Target, urease subunit gamma from Yersinia frederiksenii: MQLTPREVEKLMIYTLSDVAFKRKARGLKLNYPEAVSIITVTAMEGARDGKSVEDVMKEASKVLTKDDVMDGVADLIPNVQVEAIFTDGSRLVTVHDPIK

Starting minibinder, 94 residues: DNYHPSDDVSAKILKDLFEGILRTFERTFRRSGSSEKALNAAKKYVAEHAHGVSQRMKNLVMRFLYTLLKMVGGKPDEFMDALRNVIAWLEANQ

The site runs from the target's N-terminal tail, M1 to T4, along a helical surface bearing P5, V8, L11, M12, T15, L16 and V19, to the charged R23, R26 and E34. The binder lays helices 3 and 4 against this surface, while its V9, A11 and Q94 form backbone hydrogen bonds with the tail.

All structures and binding effects here are computed rather than observed. Swaps are always in the binder, and each variant is built on and compared with the incumbent, the best design so far.

N40D changes a helix 2 residue with no lasting target contact. The predicted interaction is essentially undisturbed, and the swap is not kept. The aspartate also stays clear of the target, which probably explains the tolerance.

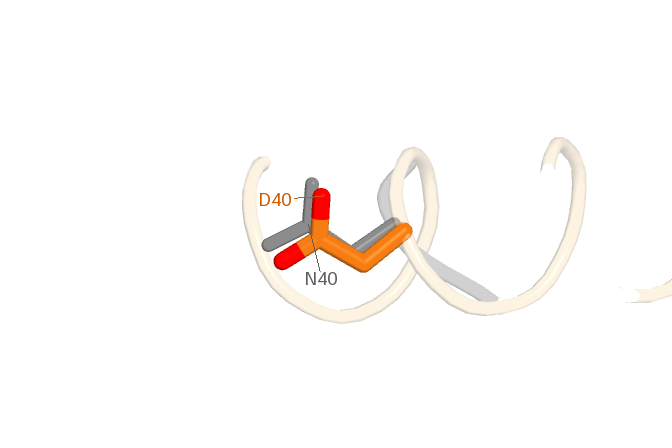
N40D, with the old side chain gray and the new orange; target residues, blue in other close-ups, are too distant to appear. Throughout, dashed lines are the polar contacts of just the one model drawn; a bond that most other predictions lack is treated as absent in the text.

D8A/M57F replaces a loop aspartate lying against target L3 and T4, and a helix 3 methionine against target P5 and V8. With this variant, the binder is predicted to bind more loosely, so the incumbent stays. The alanine only grazes the tail, while the phenylalanine adds target T4. Reduced loop packing or the rigid ring could be responsible.

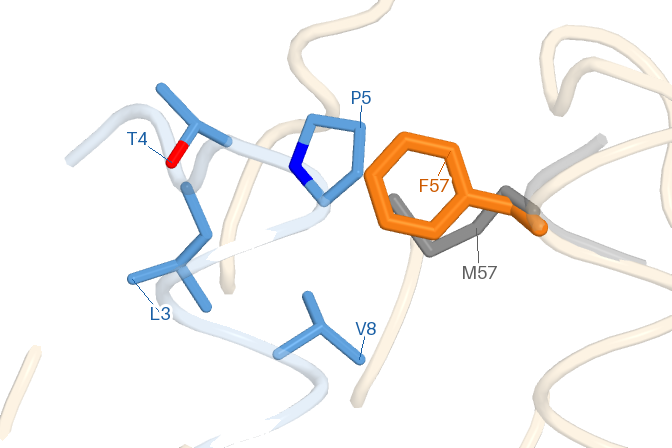
M57F beside target L3, T4, P5 and V8.

D8S/G73E changes the same aspartate and a loop glycine with no steady partner. Following these swaps, the binder is expected to bind slightly more tightly, and becomes the incumbent. The serine merely brushes the tail, but the glutamate forms a salt bridge with target R23. That charge pairing plausibly helps, though neither swap is tested alone.

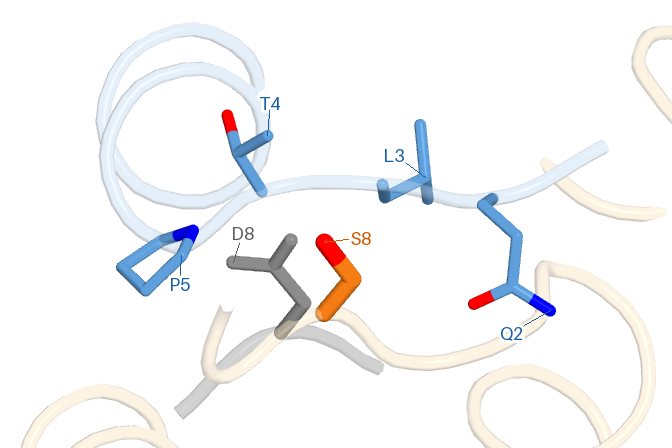
D8S beside target Q2, L3, T4 and P5.

M71S/V86I alters a helix 3 methionine touching target L16, V19, N31, P33 and E34, and a helix 4 valine on target T15. When the pair is introduced, the modelled complex is slightly tighter, and both swaps carry forward. The serine hydrogen-bonds to target E34 and, through its backbone, R23, while the isoleucine stays on T15. Binder E73 also reaches target R26, so polar pairing may offset the lost packing.

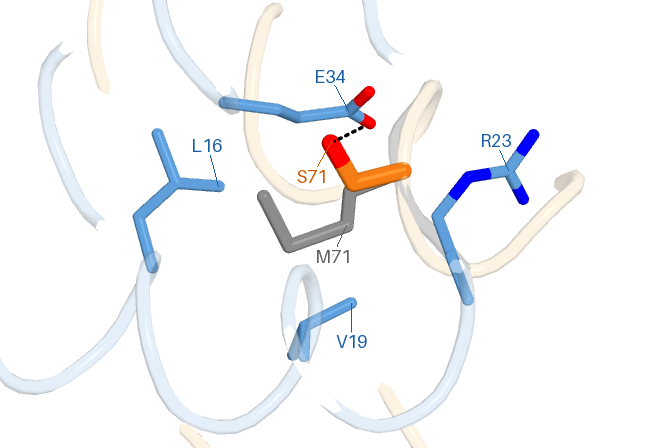
M71S, with the old binder overlaid on the new pose, beside target L16, V19, R23 and E34.

M57V/L68V shortens two helix 3 residues, one resting on target P5 and V8, the other grazing target V19. The computed interaction is little changed, and the incumbent stands. Binder V57 retains target P5, and binder V68 skims target L16, suggesting that the extra length is dispensable.

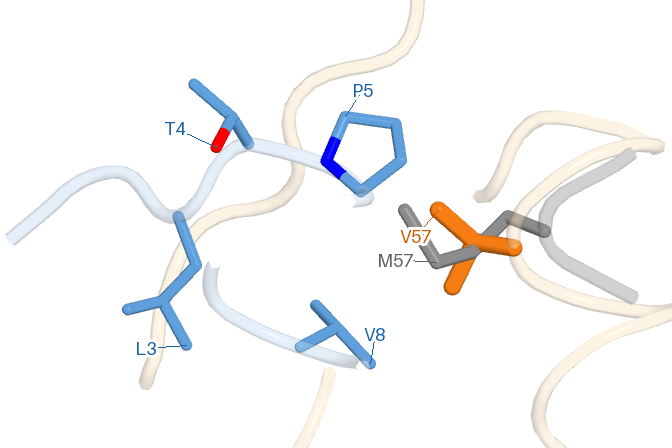
M57V beside target L3, T4, P5 and V8.

R56M replaces a helix 3 arginine lying against target P5. With it in place, the binder is predicted to bind much as before, and the swap is dropped. Methionine touches the same proline, so the charge appears unnecessary.

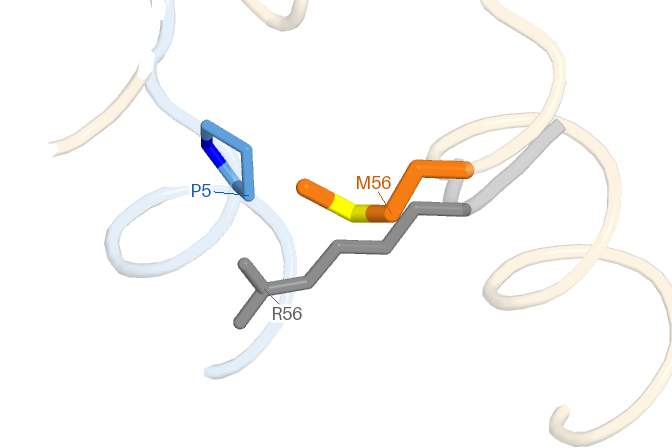
R56M beside target P5.

D7F/V72I enlarges a loop residue on target P5 and a helix 3 residue on target V19. Following these swaps, the binder is expected to bind far less tightly, and neither is kept. The phenylalanine hardly reaches the proline; the isoleucine keeps its partner, but binder E73 loses target R26. Either site may lack room for added bulk.

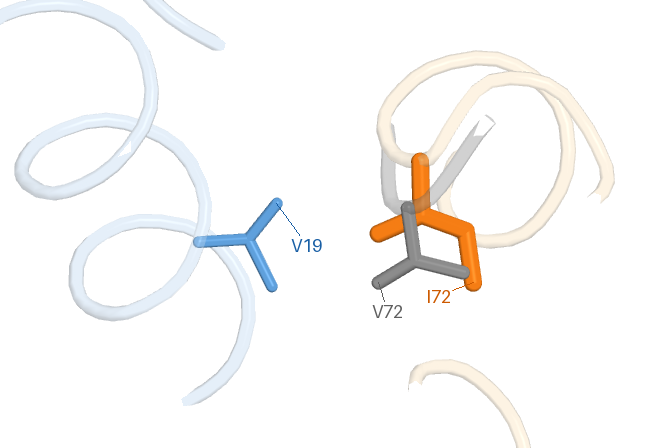
V72I beside target V19.

S10Y changes a loop serine that lightly touches target M1 and Q2. When it is introduced, the modelled complex is far weaker, and the incumbent remains. The tyrosine lies against target L3, but binder V9 and A11 lose their backbone hydrogen bonds to the tail. The ring probably pushes the paired backbones out of alignment.

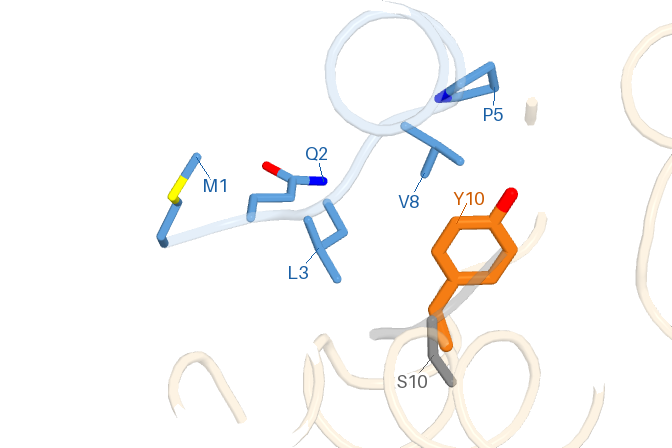
S10Y beside target M1, Q2, L3, P5 and V8.

L60E/I86V changes a helix 3 leucine nestled against target V8, E9 and M12, and reverts the isoleucine on target T15. Due to these swaps, the predicted interaction is undermined, and both are discarded. The valine touches target L11 and T15, whereas the glutamate only grazes target M12. A likely cause is the acid's placement on a largely nonpolar patch beside target E9.

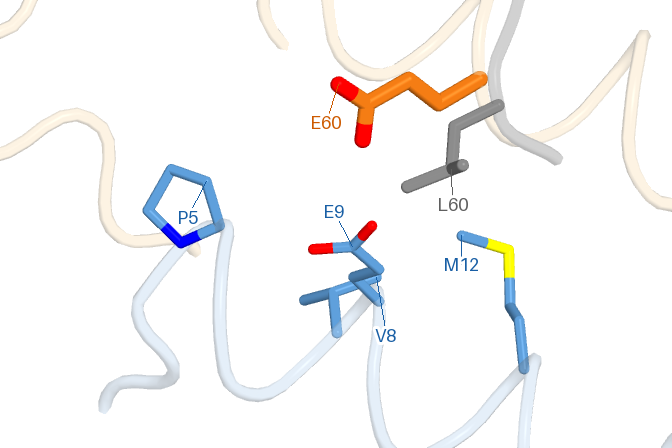
L60E beside target P5, V8, E9 and M12.

A11V/I86H alters the helix 1 alanine bonded to the backbone of target M1, along with the isoleucine on target T15. With this variant, the binder is predicted to bind far more loosely, so the incumbent stays. The valine keeps the backbone bond and adds packing; the histidine touches target L11 and M12 and hydrogen-bonds to T15. These gains do not explain the drop, though crowding or burial of a polar ring might.

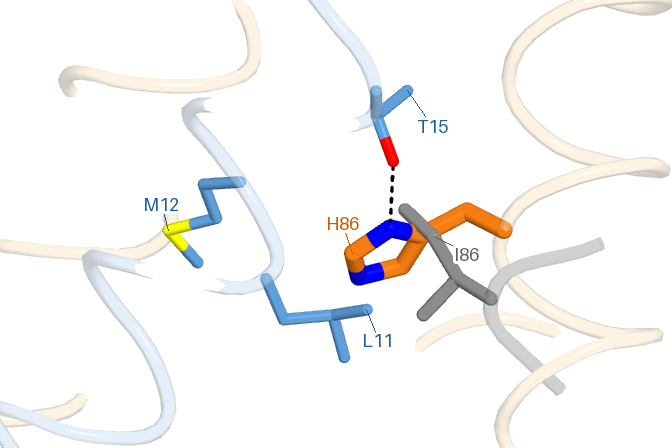
I86H beside target L11, M12 and T15.

K43L/W89F changes a helix 2 lysine without steady target contact and a helix 4 tryptophan on target M1 and L11. Following these swaps, the binder is expected to bind about as tightly as the incumbent, which is retained. The leucine finds no partner, and the phenylalanine keeps only target L11, so a smaller aromatic seems sufficient.

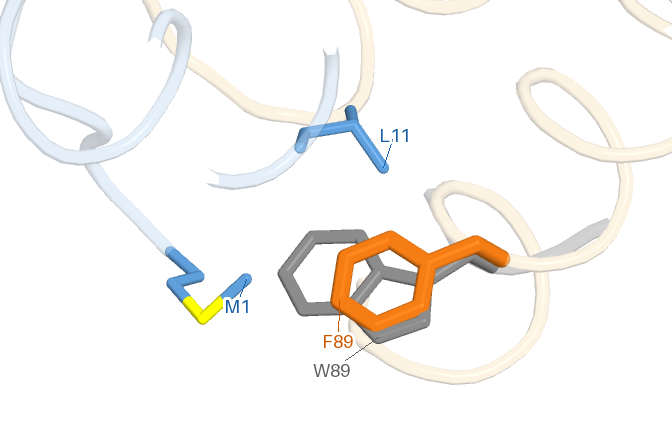
W89F beside target M1 and L11.

R31K/V72T/N85K changes the valine on target V19 and two residues, in helices 1 and 4, with no lasting target contact. When all three are introduced, the modelled complex is tighter, making this the incumbent. The threonine still rests on target V19, binder K31 has no partner, and binder K85 approaches the like-charged target K22. The contacts offer no clear explanation for the gain.

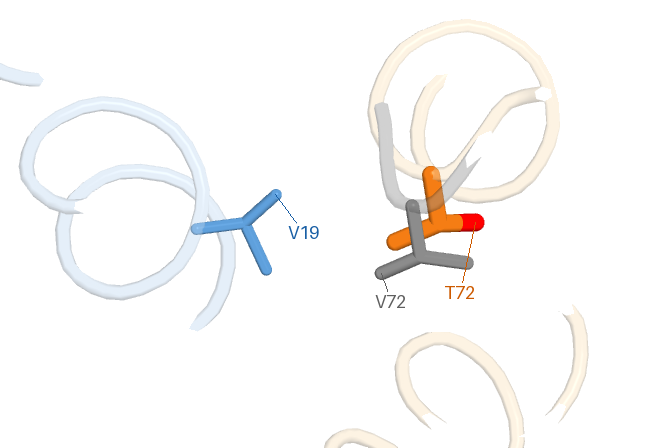
V72T beside target V19.

S10V/I86S revisits the serine near target M1 and Q2 and the isoleucine on target T15. Due to these swaps, the predicted interaction is severely undermined, and neither is kept. The binder shifts: its valine meets target L3, its new serine hydrogen-bonds to target T15, and its V9 loses the backbone bond to the tail. That loss echoes S10Y, although reduced nonpolar packing at position 86 may contribute.

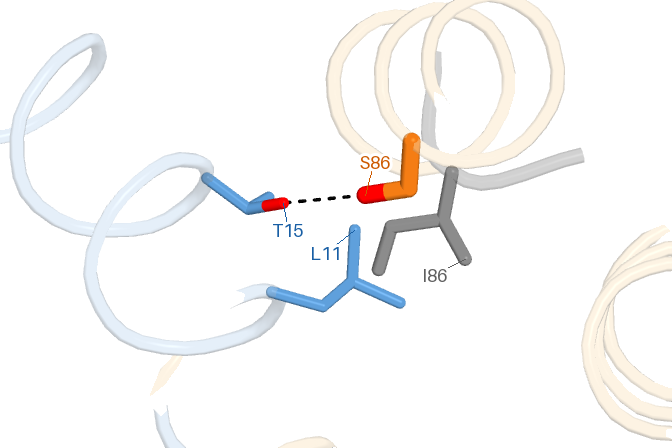
I86S beside target L11 and T15.

Y66K replaces a helix 3 tyrosine with no steady target contact. With it in place, the binder is predicted to bind slightly more tightly, and the swap is kept. The lysine has no direct partner either, but binder E73 regains a salt bridge to target R26, lost with the triple swap. Any benefit is presumably indirect.

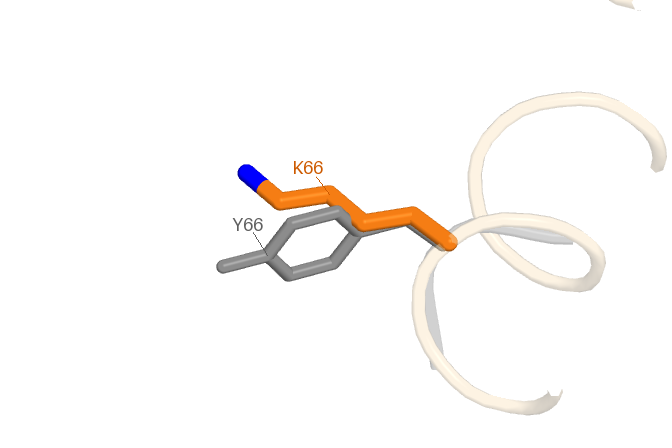
Y66K, with no target residue near enough to draw.

E73Y replaces the loop glutamate paired with target R23 and R26. Following this swap, the binder is expected to bind far less tightly, and the incumbent holds. The tyrosine lies against target R23 and hydrogen-bonds to the backbone of target K29, but both salt bridges vanish, as does the hydrogen bond from binder S71 to target E34. A neutral ring apparently cannot replace the charge.

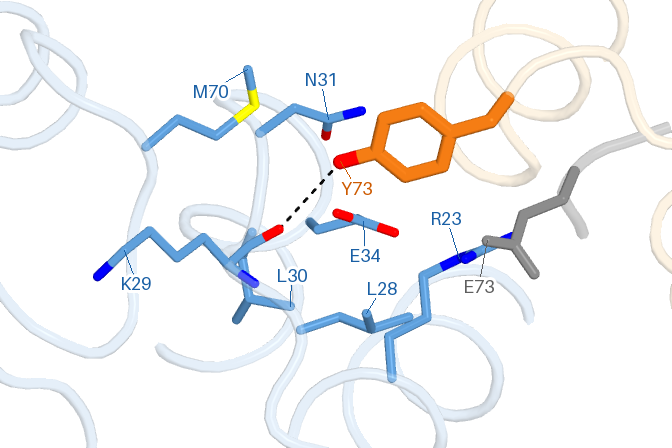
E73Y among target residues including R23, K29, N31 and E34.

The best design carries D8S/R31K/Y66K/M71S/V72T/G73E/N85K/V86I and is predicted to bind far better than the start, with a confidently modelled interface.

Its sequence: DNYHPSDSVSAKILKDLFEGILRTFERTFRKSGSSEKALNAAKKYVAEHAHGVSQRMKNLVMRFLKTLLKSTEGKPDEFMDALRKIIAWLEANQ

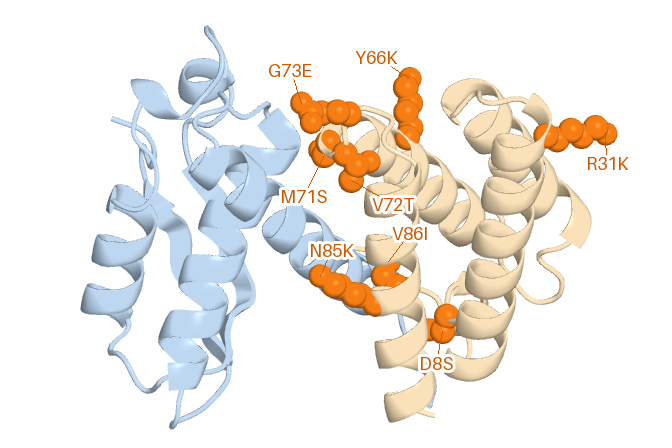
The final complex, target pale blue and binder pale orange, with side chains that differ from the start as orange spheres.

The predictions favor a binder that matches three regions of this target. At the tail, they favor backbone hydrogen bonds from binder V9, A11 and Q94, with a small serine at position 10. Along the helical surface, they favor nonpolar packing from binder L60, V61, F64, I86 and L90, with some latitude in size at positions 57 and 89. At the charged end, they favor glutamate at binder position 73 facing target R23 and R26, accompanied by small hydroxyl side chains at 71 and 72.

The clearest things to avoid are bulk at binder position 10 and an aromatic in place of the acid at 73. Variants with a charge at 60, a polar residue at 86, or larger side chains at 7 and 72 also fare poorly in the predictions, although those swaps are only tested in pairs.